# Fitting an antibody to a helix-turn-helix protein

An arginine stands out from a short strand of this target, a helix-turn-helix protein from Hyphomicrobiales, and both chains of an antibody Fv reach toward it. All structures and binding outcomes here are computed, not measured.

Target: MAGVNVVLGAQLKAARALAGWSQGDLAERSGVGRSTIRNFEAGQSTPQLANLQTLQRTLEAAGVEFTNGDAPGVRYLGPPRDTTA

Starting Fv: VH: QVQLQESGPGLVKPSETLSLTCTVSGYSMKNPGFWGWIRQPPGKGLEWIGSITVGGSTEYNPSLKTRVTISVDTSKNQFSLKLSSVTAADTAVYYCARIGVQFSLEFKQLFEWFFIWGQGTMVTVSS VL: QSALTQPPSASGSPGQSVTISCTGTSSDVSVYKYVSWYQQHPGKAPKLMIYEVTKRPSGVPDRFSGSKSGNTASLTVSGLQAEDEADYYCSSTLSGGVTVFGGGTKLTVL

Predicted structure:
């Protein structure tokens, strides 16, 4: 899946937890249906690419980074700082 | 420029409770985040004490777990350490730190690193 | 539980490379997954030099590099300078979310 690092429901569940969000919070912030989020996290379905991209961007805005390849997972340092030099 | 500063008494009597506060500036602790305490006895290595999220979830060093409490006060932008029933073995420099985490799907656990440290405060346990 | 083992000392001359090892136990494989490294000058707080085995925070010179092979992580300091003389600690997380540090290595610049 080009341009998307969130490929497993377990990644999304971990990312939500690190951001401090419920499934409902993520649904509200992303505009992706709660049942879509729930089913993905349970391993029962994979959302369309556009929904995956939206979920990923929503969580990236909260300071989450999805990792893939040899080390699938989630990194968290906190929300990005909007600072200028 | 997130900065952390430890504060508290430098001298604590045996059997009493060591109490330290870390004040965070440049970052609101109302945001999600991970925060930790590390200590270093004079001339010795670093020892992790524990970590806390702003939501109150804690992890403690098993060797200290029965005596340690870490808490957060977001209204003061602070987190704190209490270590009860201290002895001379608890004499150390105490550091607070901001924690970065990586959740690994393979291991289904968080891995932590301490990317911002306070200056440290020396606590001596002496009668 | 045995955690992370470092040599107590290492040394090198200015301009040379020095490698410091950090070896975990095989019984807790999570300790090998992600290793971080800290530099500490006397009387100062530790400073993060490497996280996630190989990554450098902003402001850490690229002459500091990390790697791992099997159950051993390594910190390599190339182009050794006098200011690199310090204590170096590795760290990782055991099963159950317990963070541990190695015993530390005193690096001397000859």
């Amino acid at each position: 899946m080009a341009g998307v690092n969130v490929v497993l429901g377990a990644q999304l569940k971990a990312a939500r937890a690190l951001a401090g969000w419920s499934q409902g919070d993520l649904a509200e912030r992303s505009g992706v249906g709660r049942s879509t989020i729930r089913n993905f996290e349970a391993g029962q379905s994979t959302p369309q690419l556009a929904n995956l991209q939206t979920l990923q961007r929503t969580l990236e805005a909260a300071g989450v980074e999805f990792t893939n390849g040899d080390a699938p997972g989630v990194r968290y340092l906190g929300p990005p700082r909007d600072t200028t030099a | 420029q997130v900065q952390l500063q430890e504060s508290g008494p430098g001298l604590v009597k045996p059997s009493e409770t060591l109490s330290l506060t870390c004040t965070v500036s440049g970052y609101s602790m109302k945001n999600p985040g991970f925060w930790g305490w590390i200590r270093q006895p004079p001339g010795k290595g670093l020892e992790w004490i524990g970590s806390i999220t702003v939501g109150g979830s804690t992890e403690y060093n098993p060797s200290l777990k029965t005596r340690v409490t870490i808490s957060v006060d977001t209204s003061k932008n602070q987190f704190s350490l209490k270590l009860s029933s201290v002895t001379a073995a608890d004499t150390a420099v105490y550091y607070c730190a901001r924690i970065g985490v990586q959740f690994s799907l393979e291991f289904k656990q968080l891995f932590e690193w301490f990317f911002i440290w306070g200056q440290g405060t020396m606590v001596t346990v002496s009668s | 539980q045995s955690a992370l083992t470092q040599p107590p000392s290492a040394s090198g001359s200015p301009g040379q490379s020095v490698t410091i090892s950090c070896t975990g136990t095989s019984s807790d494989v999570s300790v090998y997954k992600y290793v971080s490294w800290y530099q500490q000058h006397p009387g100062k707080a530790p400073k993060l030099m490497i996280y996630e085995v190989t990554k450098r925070p902003s402001g850490v010179p690229d002459r500091f590099s990390g790697s791992k092979s099997g159950n051993t992580a390594s910190l390599t300091v190339s182009g050794l300078q006098a200011e690199d003389e310090a204590d170096y600690y590795c760290s990782s997380t055991l099963s159950g979310g317990v963070t541990v540090f190695g015993g530390g290595t005193k690096l001397t610049v000859l």

Numbering runs sequentially along each chain. Binder residues carry a VH or VL label, and unlabelled ones belong to the target.

That arginine, Arg75, forms a salt bridge with VL Glu52. Alongside it, CDR-H3 pairs backbone to backbone with the target: VH Val101 with Tyr76, VH Phe103 with Val74, and VH Leu105 with Pro72. CDR-H1 covers Leu18 and Ala19 at the end of a helix. Each round modifies the incumbent, the best design so far.

## The CDR-H1 and CDR-H3 footprint

Round 1. If VH Pro32→Ala and VH Phe103→Leu are applied, predicted binding goes down. Both positions keep their backbone hydrogen bonds and still touch Ala19 and Ala14, respectively. However, the pose shifts: VH Phe115 gains Pro79, while VH Leu105 loses its backbone bond to Pro72 and VL Lys55 leaves Arg75. Substitutions can preserve local contacts yet disturb others.

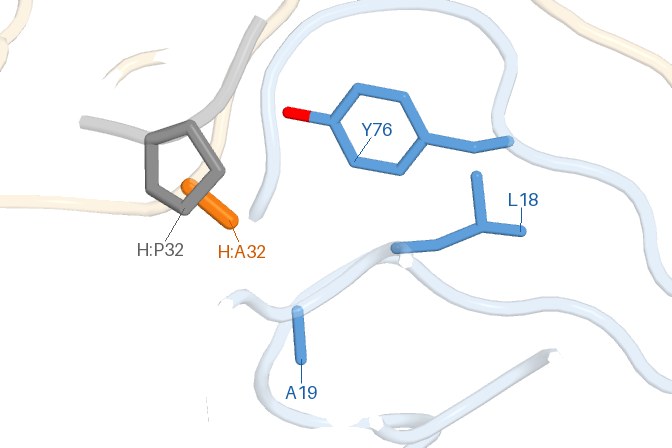
VH Pro32→Ala, with the old side chain gray, the new one orange, and target Leu18, Ala19 and Tyr76 blue. Each close-up shows one of several predicted models, with close polar atoms joined by dashes; some don't hold up in repeat predictions, and the text doesn't count them.

Round 2. With VH Arg98→Ser and VH Leu105→Arg, the binder likely ranks far below the incumbent. The original arginine hydrogen-bonds to the Leu77 backbone, and the leucine nestles among Ala10, Gln11 and Pro72. The variant cannot be placed reliably, so losing that bond or burying a charge are only possible explanations.

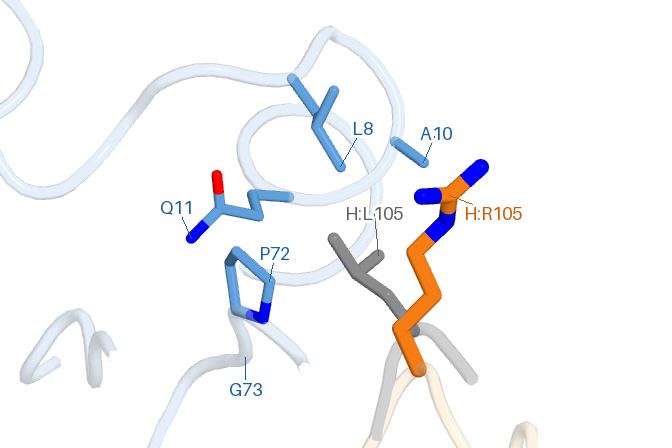
VH Leu105→Arg beside target Ala10, Gln11 and Pro72.

Round 3. As for VH Asn31→Arg with VH Phe34→Trp, the design is predicted to bind worse. In the incumbent, the asparagine rests on Pro79 and the phenylalanine on Leu18 and Tyr76. The larger replacements may crowd these surfaces, but no trustworthy pose shows it.

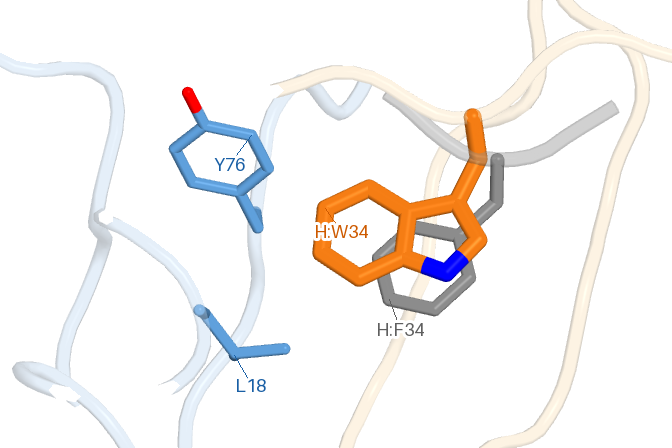
VH Phe34→Trp beside target Leu18 and Tyr76.

## Around Arg75 and Tyr76

Round 4. The VL Tyr51→Trp variant looks neither better nor worse in predicted binding. The framework tyrosine only grazes Arg75, whereas tryptophan lies against it, but VL Lys55 loses its own packing there. One contact may simply replace another, and the starting design remains the incumbent.

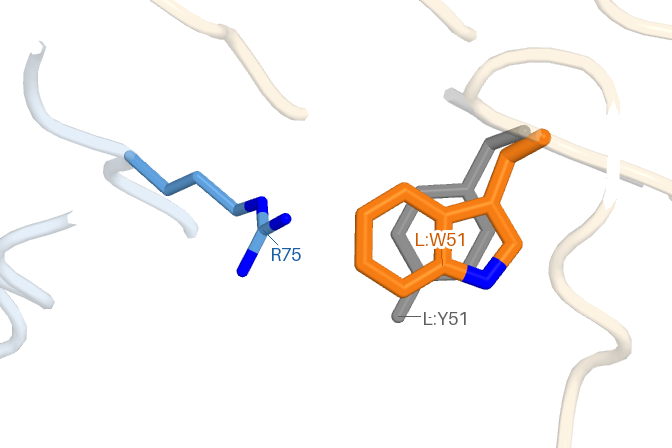
VL Tyr51→Trp beside target Arg75.

Round 5. If VH Gln102→Phe is applied, predicted binding goes up, and the substitution is carried forward. Glutamine touches Arg75 and hydrogen-bonds to its backbone and to Thr67. Phenylalanine gives up those bonds to spread across Thr67, Gly73, Val74 and Arg75. Since glycine has no side chain, this surface plausibly suits a flat ring, whereas exposed hydrogen bonds must compete with water.

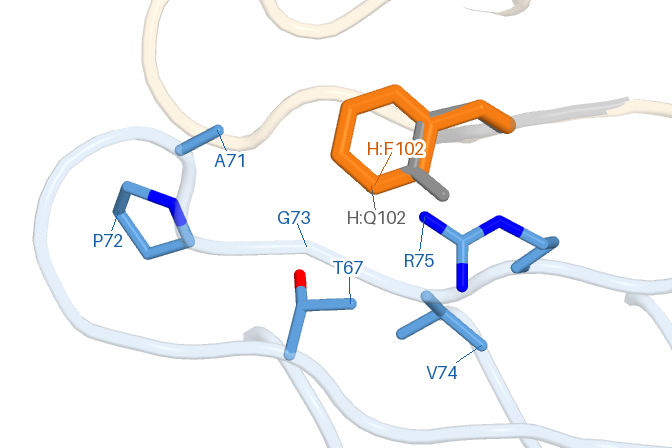
VH Gln102→Phe beside target Thr67, Gly73, Val74 and Arg75.

Round 6. With VH Val101→Tyr and VL Glu52→Gln, the binder likely ranks far below the new incumbent. The valine sits against Tyr76 and pairs with its backbone, while the glutamate balances the charge of Arg75. No dependable structure emerges, and added bulk, the forfeited salt bridge or both could be responsible.

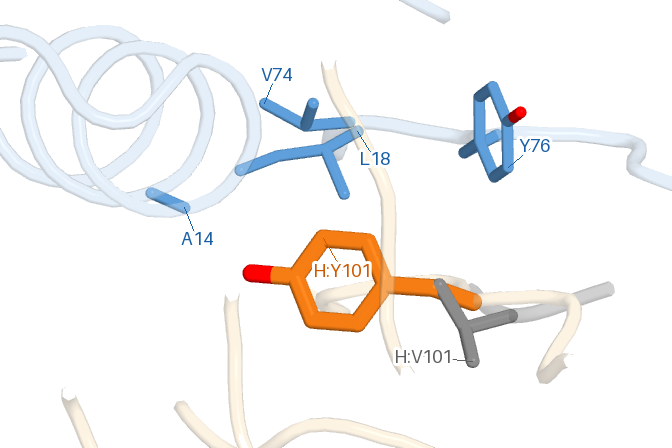
VH Val101→Tyr beside target Ala14, Leu18, Val74 and Tyr76.

Round 7. As for VH Phe102→Leu, modelled binding ends up weaker. Leucine retains Val74 and Arg75 but no longer covers Thr67 or Gly73. This lone substitution suggests that the position needs breadth as well as hydrophobicity.

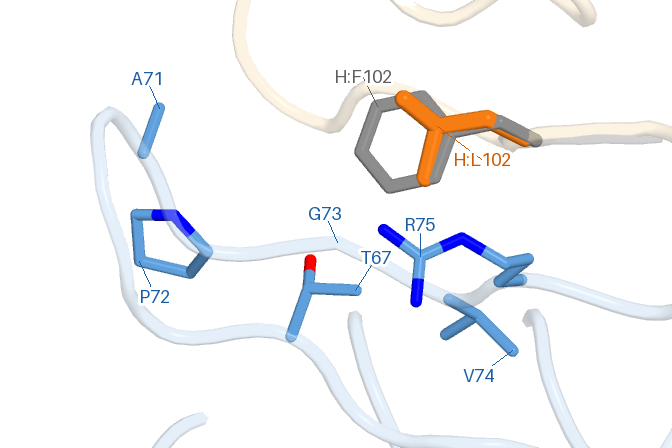
VH Phe102→Leu beside target Thr67, Gly73, Val74 and Arg75.

Round 8. The variant with VH Val101→Trp and VH Trp113→Phe looks like a far worse binder in the prediction. VH Trp101 keeps the backbone pairing but leans on Leu18 instead of Tyr76, and VH Leu105 gains Gly73. The smaller VH Phe113 holds Leu77 but releases Arg75. Reduced cover over the strand may explain the drop, though neither substitution is tested alone.

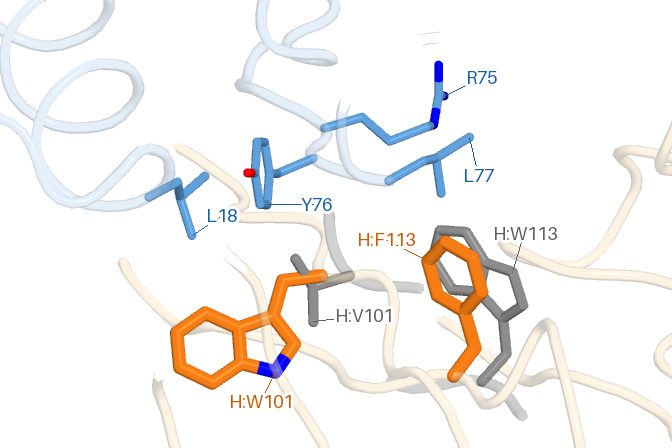
VH Val101→Trp and VH Trp113→Phe beside target Leu18, Arg75, Tyr76 and Leu77.

## The helix end at Leu18 and Ala19

Round 9. If VH Pro32→Arg and VH Thr53→Leu are applied, predicted binding rises, and both join the incumbent. Proline touches Ala19 and Tyr76. Arginine keeps the Ala19 contact and hydrogen-bonds to the backbones of Leu18 and Ala19, a plausible match because a helix's C-terminal end exposes carbonyl oxygens.

The leucine brushes Ala17, Leu18 and Tyr76, where threonine has no lasting contact. The backbone bond to Tyr76 passes from VH Pro32 to VH Gly33, and VH Leu105 gains Leu8. The credit belongs to the pair.

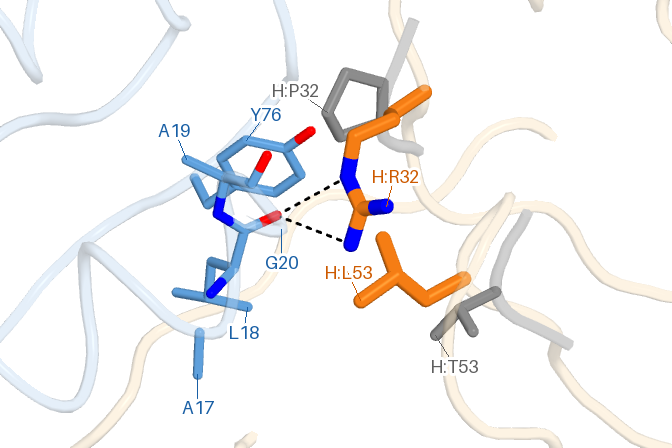
VH Pro32→Arg and VH Thr53→Leu beside target Ala17, Leu18, Ala19 and Tyr76.

Round 10. With VH Arg32→Trp and VH Phe103→Thr, the binder likely falls far below the incumbent. Its placement is too uncertain to read contacts from. Tryptophan lacks the charge that arginine brings to the helix end, and threonine may be too small to cover Ala14 as phenylalanine does.

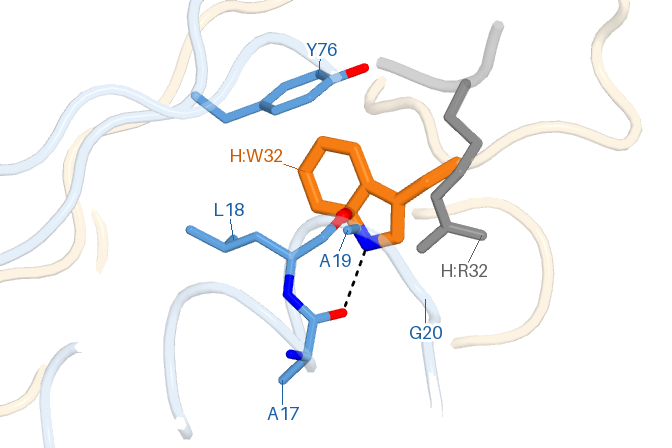
VH Arg32→Trp beside target Ala17, Leu18, Ala19 and Gly20.

## The middle of CDR-H3 and the loops nearby

Round 11. As for VH Phe102→Leu, now made in the updated incumbent, predicted binding is again worse. Phenylalanine here spans Thr67, Ala71, Gly73, Val74 and Arg75, while leucine holds only Arg75. The preference for the ring persists in both backgrounds.

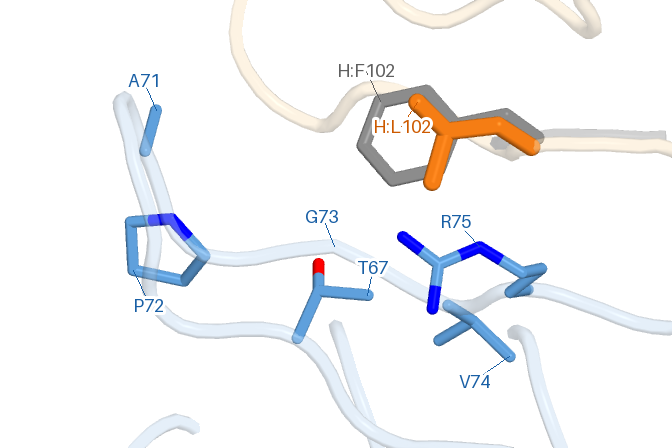
VH Phe102→Leu beside target Thr67, Ala71, Gly73, Val74 and Arg75.

Round 12. The variant with VH Leu53→Phe and VH Phe102→Tyr looks like a worse binder as modelled. VH Phe53 settles against Leu18, which leucine only skims, and VH Tyr102 adds a hydrogen bond to Thr67 but loses Ala71. The backbone bonds from VH Gly33 to Tyr76 and VH Leu105 to Pro72 disappear, perhaps outweighing these gains and renewed packing between VL Lys55 and Arg75.

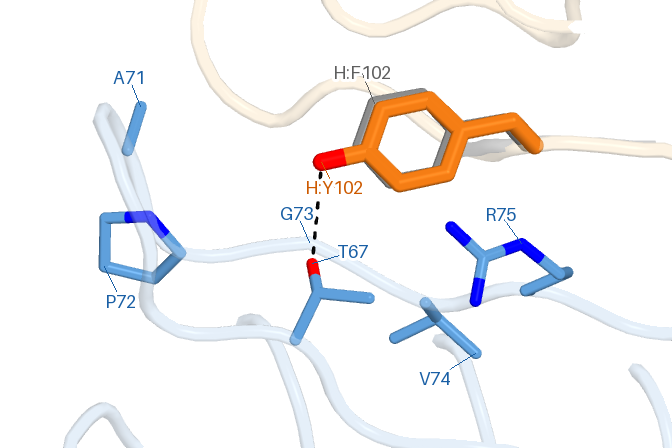
VH Phe102→Tyr beside target Thr67, Ala71, Pro72 and Arg75.

Round 13. If VH Leu53→Val and VH Ser104→Leu are applied, binding is expected to go down. Valine loses the light contacts near the helix, while VH Leu104 meets Ala71 where serine grazes Pro72. VH Arg32 engages the helix end more fully, but VH Phe102 loses Ala71 and VH Gly33 its bond to Tyr76. These mixed changes identify no clear cause.

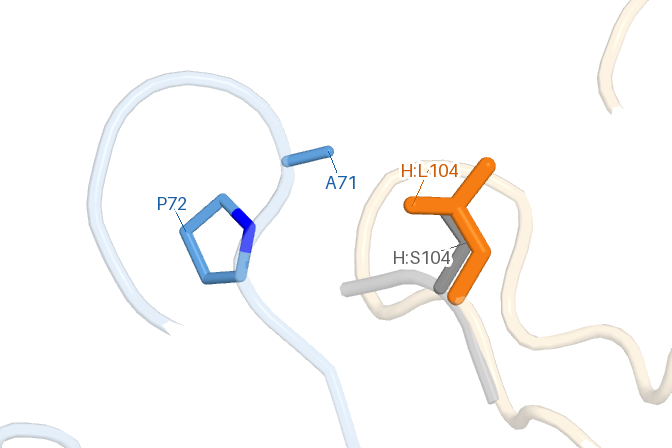
VH Ser104→Leu beside target Ala71 and Pro72.

Round 14. With VH Phe34→Leu and VH Phe102→Tyr, the binder likely ranks below the incumbent. VH Leu34 keeps Tyr76 but loses Leu18. As in round 12, the tyrosine bonds to Thr67 and leaves Ala71, and VH Leu105 loses its backbone bond to Pro72. The repetition casts suspicion on the added hydroxyl without isolating it.

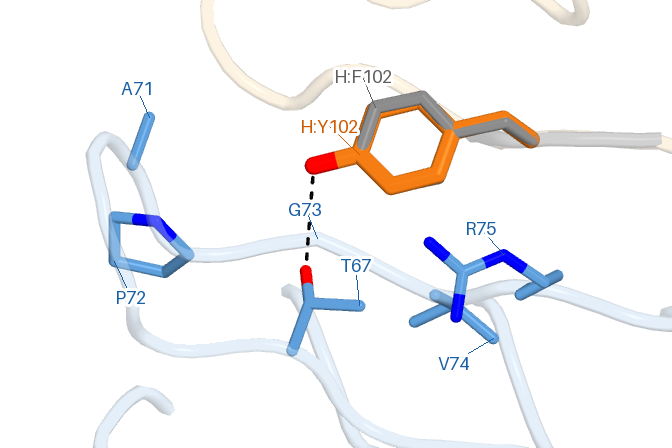
VH Phe102→Tyr beside target Thr67, Ala71, Pro72 and Gly73.

Round 15. As for VH Ser104→Gly, predicted binding ends up far worse. Serine makes only glancing contact with Pro72, as glycine does with Pro72 and Gly73, and elsewhere VH Tyr27 loses Pro79. The contacts do not explain so large a drop, though glycine's flexibility might make the loop costlier to order.

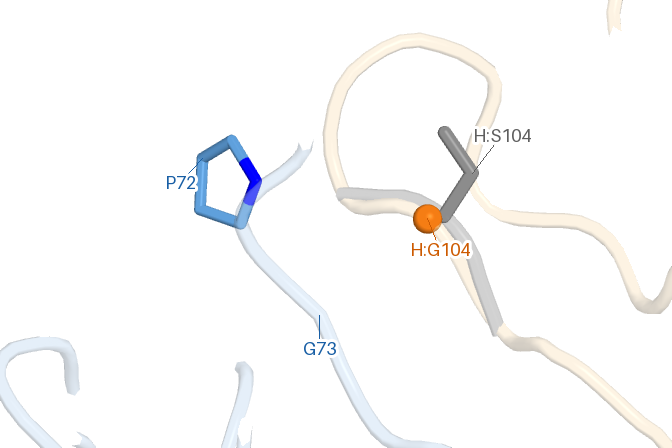
VH Ser104→Gly beside target Pro72 and Gly73.

Round 16. The variant with VH Gly33→Ser and VH Phe103→Tyr looks like a better binder in the prediction and becomes the incumbent. Tyrosine preserves the Ala14 contact and the backbone pairing with Val74. Serine lightly touches Leu77, and the backbone bond to Tyr76 moves from VH Gly33 to VH Arg32, which also gains a bond to the Ala17 backbone and contact with Gly20. CDR-H1 may be better seated, but either substitution could contribute.

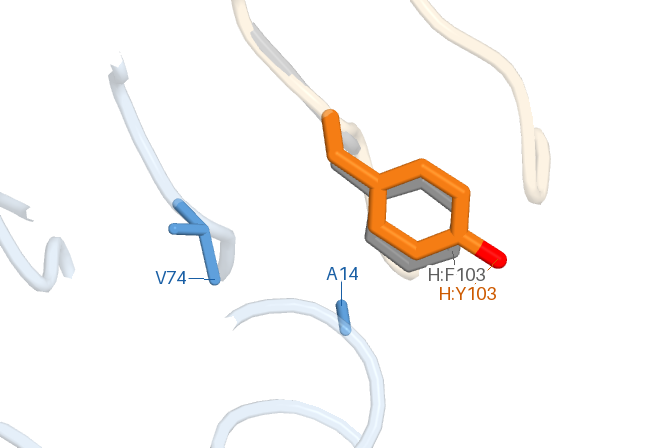
VH Phe103→Tyr beside target Ala14 and Val74.

## The interface as a whole

The best design carries VH Pro32→Arg, VH Gly33→Ser, VH Thr53→Leu, VH Gln102→Phe and VH Phe103→Tyr. It is predicted to bind far better than the starting Fv, with a confidently modelled interface.

Final Fv: VH: QVQLQESGPGLVKPSETLSLTCTVSGYSMKNRSFWGWIRQPPGKGLEWIGSILVGGSTEYNPSLKTRVTISVDTSKNQFSLKLSSVTAADTAVYYCARIGVFYSLEFKQLFEWFFIWGQGTMVTVSS VL: QSALTQPPSASGSPGQSVTISCTGTSSDVSVYKYVSWYQQHPGKAPKLMIYEVTKRPSGVPDRFSGSKSGNTASLTVSGLQAEDEADYYCSSTLSGGVTVFGGGTKLTVL

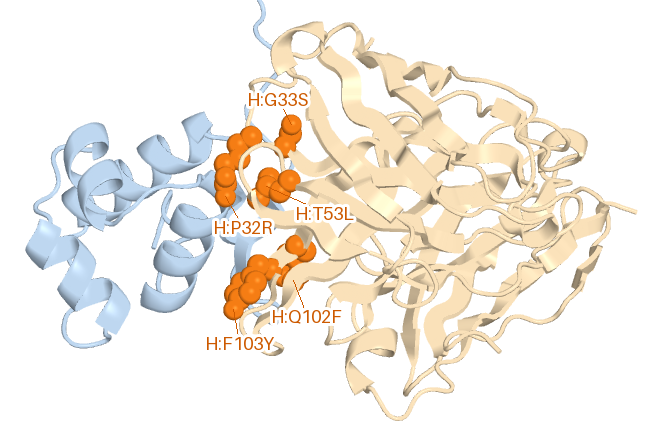
The whole final complex, with the target pale blue, the binder pale orange and side chains that differ from the start as orange spheres.

The predictions favor a CDR-H3 whose backbone pairs with Pro72, Val74 and Tyr76. The clearest side-chain preferences are the flat ring of VH Phe102 over glutamine or leucine, and VH Ser104 over glycine.

Paired substitutions point more tentatively to a compact VH Val101, an aromatic ring at VH position 103 and a hydrophobic VH Leu105. At the helix end, they favor the hydrogen-bond donor VH Arg32, with VH Phe34 covering Leu18. Around Arg75 and Leu77, they support keeping the acidic VL Glu52, the broad VH Trp113 and the hydrogen bond from VH Arg98.

The predictions argue against large aromatics at VH position 101, smaller replacements for the interface rings, and new side-chain contacts that come at the cost of backbone pairing.